# Side-chain replacements in a nanobody designed against a DUF433 protein

The target was a DUF433 domain-containing protein from Chloroflexota, possibly represented by a single domain. Its site combined an extended N-terminal stretch of loop and strand with a largely hydrophobic surface formed by nearby strands and helices. All structures and outcomes described here were computed, and none came from a binding measurement.

Target sequence: MIPAAPTITIPLHTDEEGVIRVGKSRVRLEQIIHAYYLGETPEGIVDSFPSLTTSDVYAVVAYYLANRQAVDAYVRQRDEQVEQIIHEMQSNLTPEARDLRTRLRAYKDDQKKHQ

Starting nanobody (VHH) sequence: DVQLVESGGGLVQPGGSLRLSCAASGRTFNIADAGWFRQAPGKAREFVVAISLFGNTQDAVSLEGRFTISRDNAKNTVYLQINSLRPEDTAVYYCASSEKPLLGSLSPEEDYAYWGQGTLVTVSS

Modelled complex:
């Protein structure tokens, strides 16, 4: 028997710091979304994050595709938070490390533009 | 073991506004998808509005956008702003949370695992 309007429970949870993680793991949602956006299949993602099940990854991808704008906004907010952390850390970095961070940030921004 | 506590109910005049709050007790549980339901005297409980973990909202179309849900994840709290109150809005308002995010409609009561005790809103002339 198939219910008339089934809802699907998605294996995401929020930790005490407000970070959304996948399944019973500490893998962050944005890690999955970034990998998917770069073209990895769900199977490839499981290979990269073996603490996840294939079912977890497919469920998260399905949720993302149905909620693109909201999830993209969350991922962008997470990326900005990481950027702020990197900026604060950079005030104490050597010139070489600071230069590397700047190049990596520019590379990531360019990837968003082409994806 | 999650307790949701609504607050902000009371007596208001027609045309007025009211803001309800819903907070989860403790810091060991975070509200996932959240919804507001209401039950007027002698009627079945009905869906009002819901918000996903990520901020997408779904509302009962008949309420004409007078009910706005929002959330503050840092405070683990959900809010309901009710504008242009009418006597038919008189009801006990319940906050509910799913255990995990849901894909699909947020209106079915059976998908919500945690419920508050409700707060009364009375709209009188």
């Amino acid at each position: 028997m198939i219910p008339a309007a089934p809802t699907i429970t998605i294996p995401l949870h929020t930790d005490e710091e407000g970070v959304i993680r996948v399944g019973k793991s500490r893998v962050r949602l944005e890690q999955i979304i970034h990998a998917y956006y770069l073209g990895e299949t769900p199977e490839g993602i499981v290979d990269s994050f073996p603490s996840l099940t294939t079912s977890d990854v497919y469920a998260v991808v399905a949720y993302y595709l149905a909620n693109r704008q909201a999830v993209d906004a969350y991922v962008r907010q997470r990326d900005e938070q990481v950027e702020q952390i990197i900026h604060e850390m950079q005030s104490n970095l050597t010139p070489e490390a600071r230069d590397l961070r700047t190049r990596l940030r520019a590379y990531k921004d360019d990837q968003k533009k082409h994806q | 073991d999650v307790q949701l506590v609504e607050s902000g109910g009371g007596l208001v005049q027609p045309g007025g506004s009211l803001r309800l709050s819903c907070a989860a007790s403790g810091r060991t549980f975070n509200i996932a998808d959240a919804g507001w339901f209401r039950q007027a005297p002698g009627k079945a409980r009905e869906f009002v509005v819901a918000i996903s973990l990520f901020g997408n909202t779904q509302d009962a179309v008949s309420l004409e956008g007078r009910f706005t849900i929002s959330r503050d994840n840092a405070k683990n709290t959900v809010y309901l702003q009710i504008n242009s109150l009418r006597p038919e809005d008189t009801a006990v308002y319940y906050c509910a949370s799913s255990e995990k995010p849901l894909l699909g409609s947020l209106s079915p009561e059976e998908d919500y695992a945690y419920w508050g005790q409700g707060t009364l809103v009375t709209v009188s002339s």

Residues were numbered sequentially along each chain, without an antibody scheme. In the starting model, the binder's CDR3 ran alongside target Thr7 to Ile10, CDR2 covered the surface around target Ile20 and Tyr63, and CDR1 reached target Thr14. Every replacement was made in the binder, and each trial was compared with the baseline, the best design up to that point. Replacements were carried forward only where stated.

## Trial 1: asparagine in place of Arg27, glutamine in place of Phe54

Arg27 had no stable target contact, whereas Phe54 lay against target Leu12, Ile20, Leu29, Tyr63, Ala70, Val71 and Tyr74. With both replacements, predicted binding was far weaker. No reliable complex emerged. A polar amide probably suited this hydrophobic pocket poorly, although the two effects were not separated.

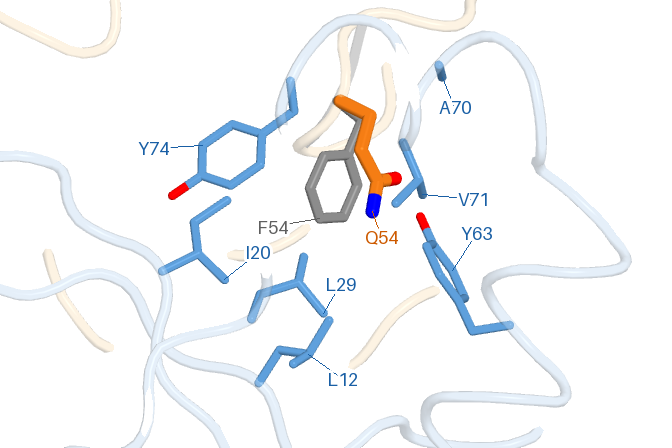
Glutamine (orange) in place of Phe54 (gray), overlaid on the earlier pose, with target residues (blue) including Ile20, Tyr63 and Tyr74. The close-ups each come from a single predicted structure, whose polar contacts are dashed; the text goes by what most predictions agree on, which may be fewer bonds.

## Trial 2: arginine in place of Leu102

Leu102 of CDR3 only grazed target Ile8, Thr9, Ile10 and Tyr63. Arginine made the modelled interaction much weaker. The binder's placement became uncertain, leaving no contacts to explain the loss.

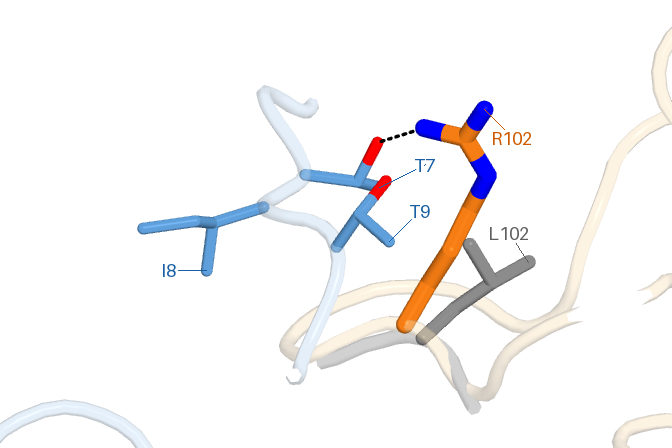
Arginine in place of Leu102, with target Thr7, Ile8 and Thr9.

## Trial 3: aspartate in place of Leu53

In CDR2, Leu53 rested on target Ile20. The aspartate variant had far weaker predicted binding and no well-defined position on the target. A short, charged side chain was probably costly to bury against isoleucine.

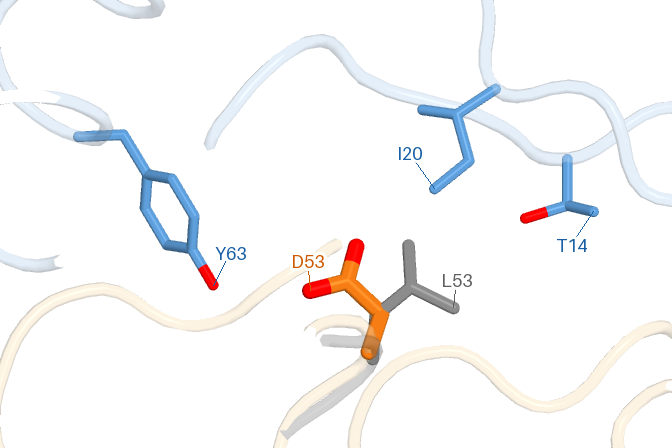
Aspartate in place of Leu53, overlaid on the earlier pose, with target Thr14, Ile20 and Tyr63.

## Trial 4: glutamate in place of Leu103

Leu103 of CDR3 shared a backbone hydrogen bond with target Ile8 and packed against Ile8, Ile10 and Tyr63. Predicted binding weakened sharply with glutamate. The complex could not be modelled reliably, plausibly because a carboxylate would have to shed water to occupy these nonpolar surroundings.

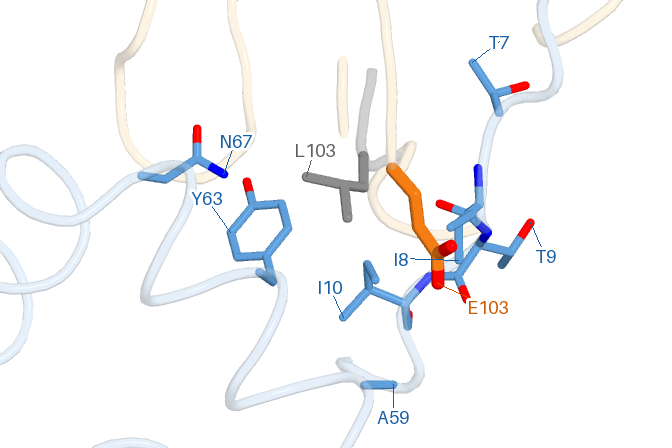
Glutamate in place of Leu103, overlaid on the earlier pose, with target Ile8, Ile10 and Tyr63.

## Trial 5: leucine in place of Asn30

Asn30 of CDR1 touched target Thr14 and hydrogen-bonded to its backbone. Leucine left predicted binding essentially unchanged. It lay against target Thr14 and Asp15, and the extra packing may have offset the lost hydrogen bond.

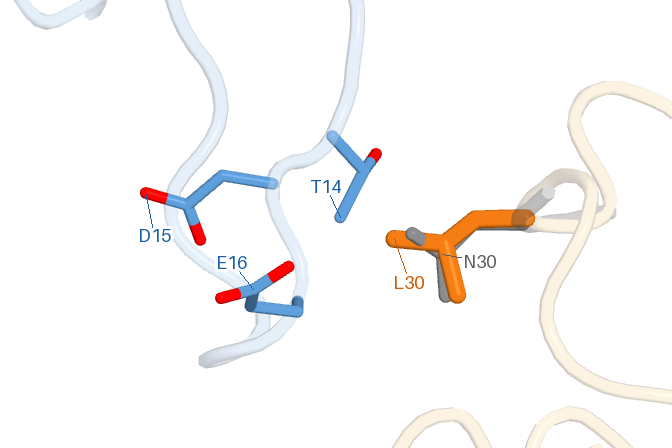
Leucine in place of Asn30, with target Thr14, Asp15 and Glu16.

## Trial 6: isoleucine in place of Leu53, leucine in place of Phe54

Leu53 contacted target Ile20, and Phe54 filled the adjoining pocket. After the double replacement, the modelled interaction was far weaker, with no dependable binding geometry. Both positions had stayed hydrophobic, which suggested that size or shape also mattered at one or both.

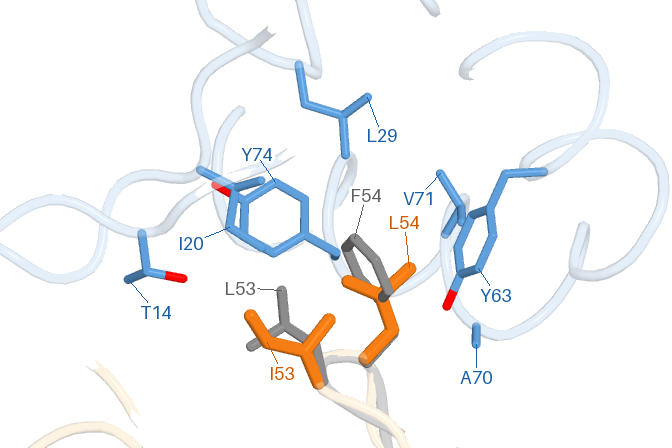
Isoleucine in place of Leu53 and leucine in place of Phe54, overlaid on the earlier pose, with target Ile20, Tyr63 and Tyr74.

## Trial 7: isoleucine in place of Phe54

This replacement changed only Phe54, in the pocket lined by target Ile20, Tyr63 and Tyr74. Much weaker predicted binding followed, and the binder could not be placed with confidence. A smaller, β-branched side chain probably could not span the pocket as the flat aromatic ring had.

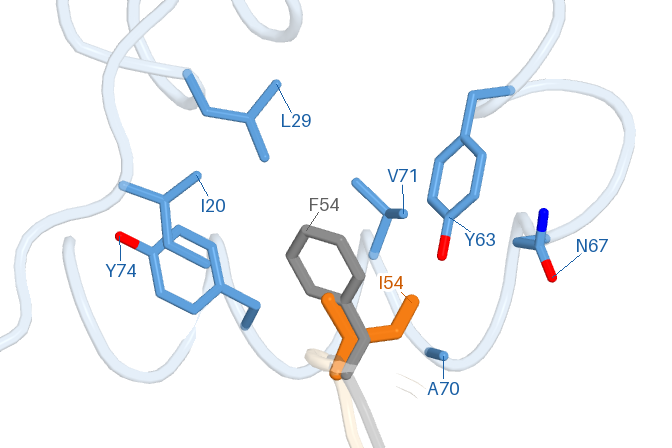
Isoleucine in place of Phe54, overlaid on the earlier pose, with target Ile20, Leu29, Tyr63 and Tyr74.

## Trial 8: asparagine in place of Pro108

Pro108 of CDR3 made no persistent contact with the target. With asparagine, predicted binding was stronger, and the variant became the baseline. Asn108 merely brushed target Thr7, while binder Leu103 lost its packing against target Ile8. These contacts did not explain the gain; removing proline's backbone restraint may have let the loop settle differently.

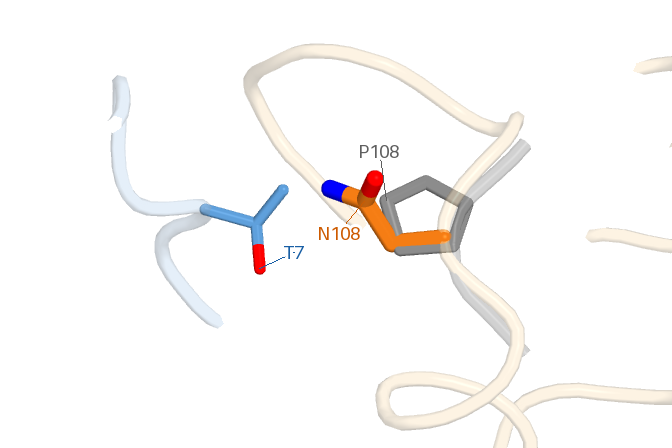
Asparagine in place of Pro108, with target Thr7.

## Trial 9: arginine in place of Leu102, with Asn108 present

Leu102 still made only light contact with target Ile8, Thr9, Ile10 and Tyr63. Here arginine strengthened the modelled interaction and was carried forward. Arg102 packed against target Thr7 and Thr9, hydrogen-bonding to both and to the Thr7 backbone. Binder Leu103 regained its packing with target Ile8, and binder Asn108 formed a hydrogen bond to the backbone of target Ala5.

Only Asn108 distinguished this variant from that of trial 2. The altered loop probably allowed arginine's guanidinium group to reach the threonine oxygens.

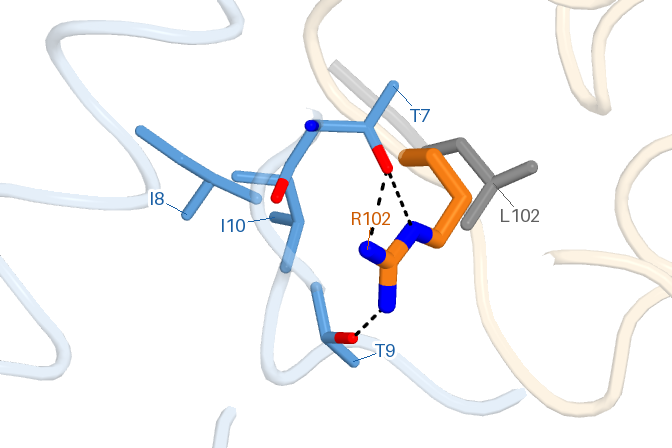
Arginine in place of Leu102, with target Thr7 through Ile10.

## Trial 10: isoleucine in place of Arg102

Arg102 was hydrogen-bonded to target Thr7 and Thr9. Predicted binding became far weaker with isoleucine. The new side chain only skimmed target Tyr63, and packing was lost between binder Asn30 and target Thr14 and between binder Leu103 and target Ala62. The lack of side-chain hydrogen-bond donors probably contributed.

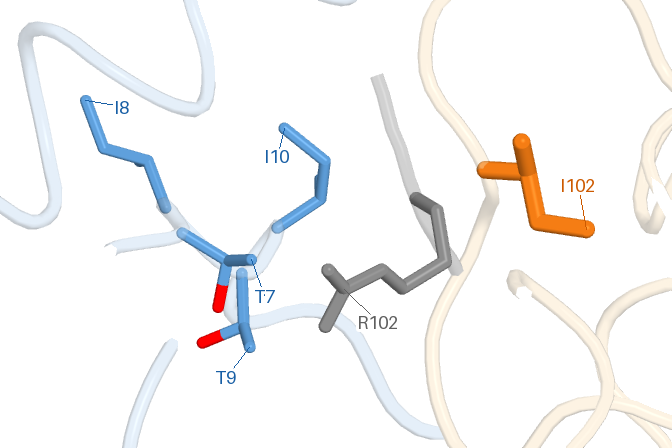
Isoleucine in place of Arg102, with target Thr7 through Ile10.

## Trial 11: isoleucine in place of Pro101, alanine in place of Arg102

Pro101 shared a backbone hydrogen bond with target Ile10 and sat against Leu12 and Tyr63, while binder Arg102 engaged target Thr7 and Thr9. Together the replacements greatly weakened the modelled interaction. No trustworthy pose remained; loss of arginine's hydrogen bonds, proline's rigidity or both could have been responsible.

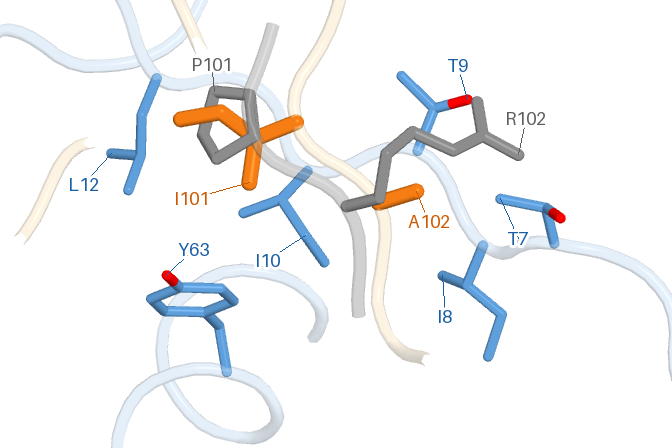
Isoleucine in place of Pro101 and alanine in place of Arg102, with target Thr7, Thr9, Ile10, Leu12 and Tyr63.

## Trial 12: glycine in place of Asn56, isoleucine in place of Leu103

Asn56 of CDR2 hydrogen-bonded to target Asn67. Binder Leu103 paired with the backbone of target Ile8 and contacted Ile8, Ile10, Ala62 and Tyr63. The variant's predicted binding was weaker. Gly56 made no lasting contact, and Ile103 kept the backbone bond but traded packing with target Ile8 for Ala66. Either change could have accounted for the decline.

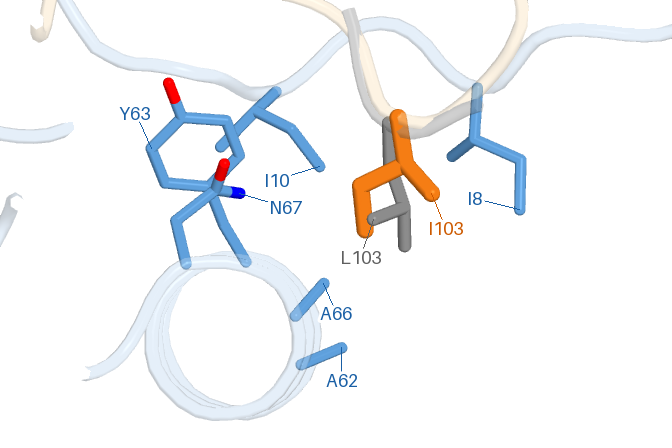
Isoleucine in place of Leu103, with target Ile8, Ile10, Ala62, Tyr63 and Ala66.

## Trial 13: arginines in place of Asn30 and Ser52

In this baseline, Asn30 rested on target Thr14, and Ser52 of CDR2 scarcely reached target Tyr63. The modelled interaction grew stronger, and both arginines entered the baseline. Arg30 kept the Thr14 contact, and Arg52 lightly touched target Tyr63 and Asn67. Binder Asn56 gained packing with target Ala70, while binder Leu103 lost it with target Ile8 and Ala62.

The contacts offered no clear explanation. Attraction to the target's acidic Asp15, Glu16 and Glu17 was possible, but no salt bridge was seen and neither replacement was tested alone.

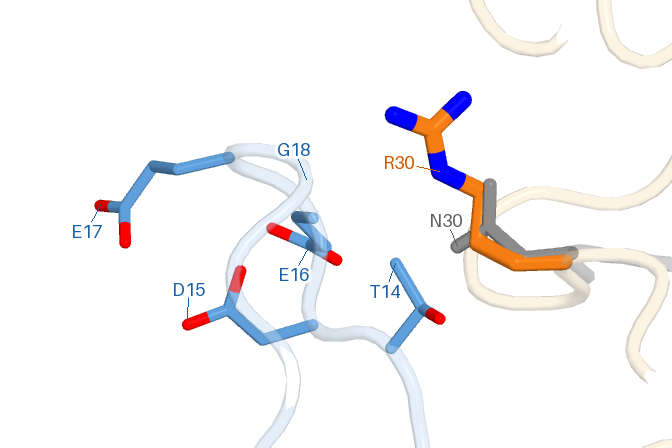
Arginine in place of Asn30, with target Thr14 through Gly18.

## Trial 14: arginine in place of Glu99, methionine in place of Pro101

Glu99 of CDR3 grazed target Leu12 and His13, and binder Pro101 met target Ile10, Leu12 and Tyr63. This pair of replacements gave much weaker predicted binding and an unresolved binding mode. Flexible methionine may have loosened the backbone pairing, though the charge reversal could also have contributed.

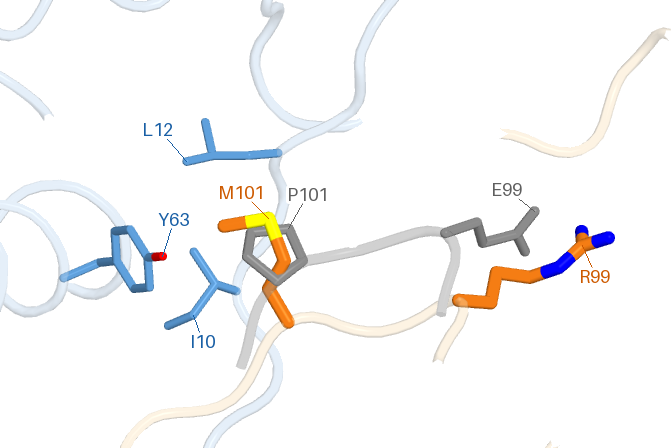
Arginine in place of Glu99 and methionine in place of Pro101, with target Ile10, Leu12 and Tyr63.

## Trial 15: histidine in place of Arg27

Arg27 of CDR1 now had a marginal contact with target Glu16. The modelled interaction was about as strong with histidine. His27 had no regular partner on the target, consistent with a peripheral position that contributed little.

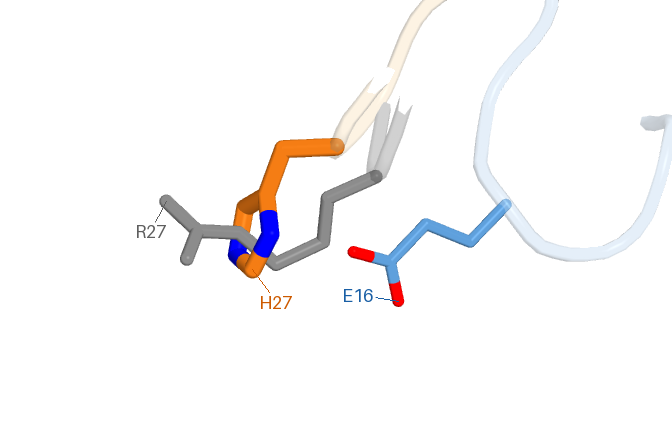
Histidine in place of Arg27, with target Glu16.

## Trial 16: phenylalanine in place of Arg102

Arg102 lay along target Thr7, Ile8 and Thr9, hydrogen-bonding to both threonines. Phenylalanine left predicted binding far weaker. No convincing complex formed, probably in part because the nonpolar ring could not supply those bonds.

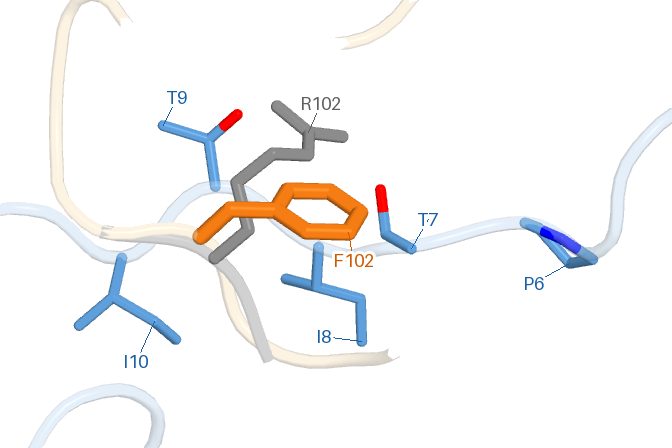
Phenylalanine in place of Arg102, overlaid on the earlier pose, with target Pro6 through Ile10.

## Trial 17: tyrosine in place of Arg52

Arg52 made glancing contacts with target Tyr63 and Asn67. With tyrosine, the modelled interaction got weaker. Tyr52 found no consistent contact, and binder Arg102 lost its bond to the backbone of target Thr7, suggesting that position 52 influenced how CDR3 was seated.

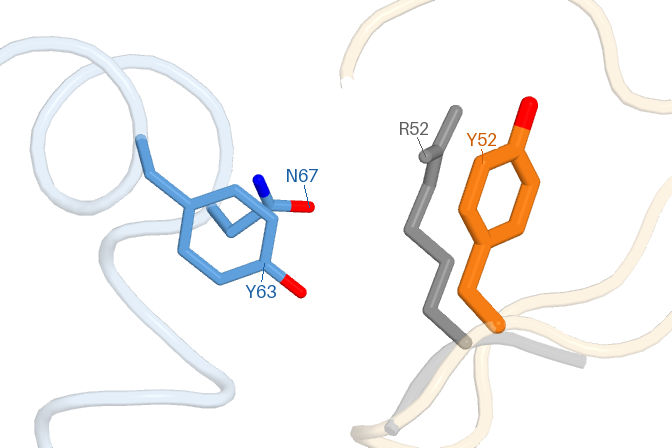
Tyrosine in place of Arg52, with target Tyr63 and Asn67.

## Trial 18: isoleucines in place of Arg52 and Phe54

Arg52 bordered target Tyr63 and Asn67, and binder Phe54 occupied the hydrophobic pocket. Predicted binding was far weaker for the double replacement. Ile52 packed against target Tyr63, and the Ile54 backbone hydrogen-bonded to it. Ile54 also touched target Tyr63, Asn67, Ala70, Val71 and Tyr74, but missed Leu12, Ile20 and Leu29. Binder Asn56, Pro101 and Arg102 each lost an interaction as well. An underfilled pocket was a likely cause, in line with trial 7, although position 52 may have added to the loss.

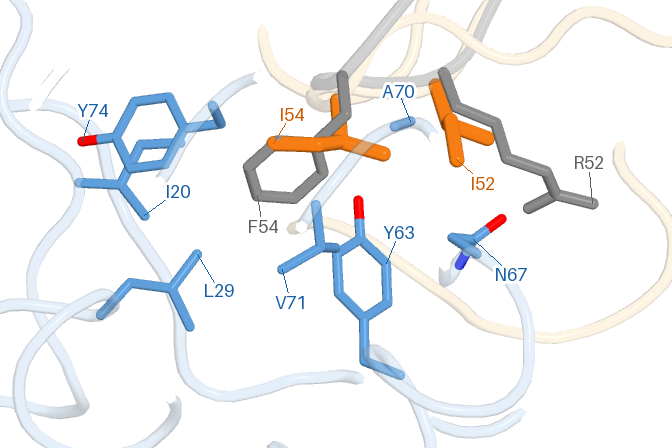
Isoleucines in place of Arg52 and Phe54, with target Ile20, Leu29, Tyr63, Asn67 and Tyr74.

## Trial 19: tyrosine in place of Arg102

Arg102 held target Thr7 and Thr9 through packing and hydrogen bonds. The modelled interaction weakened greatly with tyrosine, and the binder's orientation was uncertain. A hydroxyl on a rigid ring apparently could not match arginine's flexible reach and multiple donors.

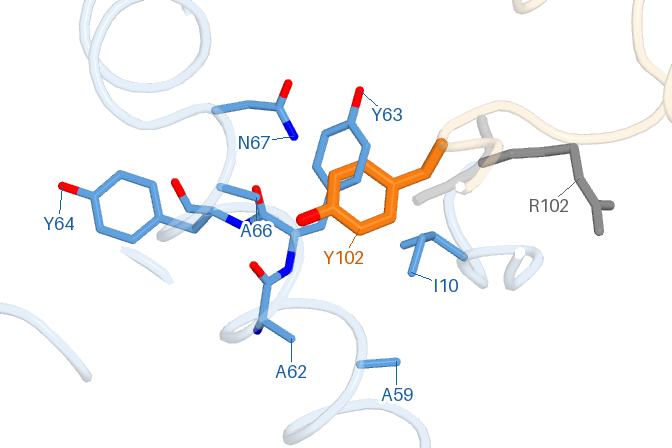
Tyrosine in place of Arg102, overlaid on the earlier pose, with target Ile10, Ala62, Tyr63 and Ala66.

## Final design

The best design came from trial 13, with arginine in place of Asn30, Ser52 and Leu102, and asparagine in place of Pro108. Its predicted binding was far stronger than that of the starting nanobody, and its interface was modelled with confidence.

Final sequence: DVQLVESGGGLVQPGGSLRLSCAASGRTFRIADAGWFRQAPGKAREFVVAIRLFGNTQDAVSLEGRFTISRDNAKNTVYLQINSLRPEDTAVYYCASSEKPRLGSLSNEEDYAYWGQGTLVTVSS

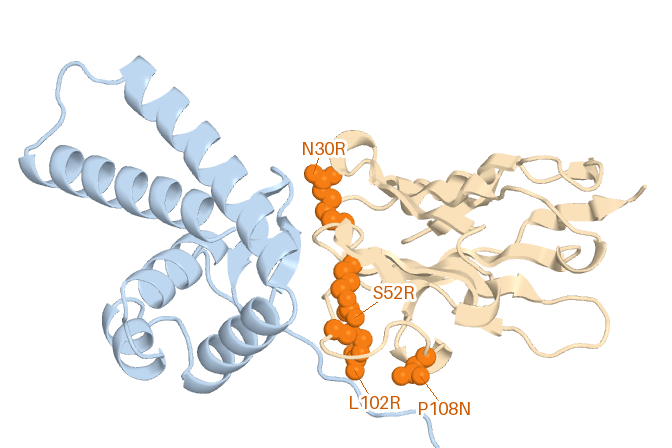
The final complex, with the target pale blue, the binder pale orange and side chains that differ from the start as orange spheres.

## What the predictions favored

In CDR2, the predictions favored phenylalanine at position 54, spanning the hydrophobic pocket from target Leu12 and Ile20 to Tyr74, with leucine beside it at 53. In CDR3, Pro101 and Leu103 paired with the backbone of target Ile10 and Ile8 while packing against target Tyr63. Between them, position 102 favored arginine, a long hydrogen-bond donor facing target Thr7 and Thr9, but only once asparagine had replaced Pro108. Arginines at binder positions 30 and 52 were favored as a pair, and Asn56 supplied a polar partner for target Asn67. The individual contributions of Asn56 and Pro101 were not isolated.

The predictions argued against acidic residues at binder positions 53 and 103, smaller side chains at 54, and isoleucine or aromatic rings in place of Arg102. The CDR1 edge appeared more tolerant, accepting leucine in place of Asn30 or histidine in place of Arg27 with little change in predicted binding.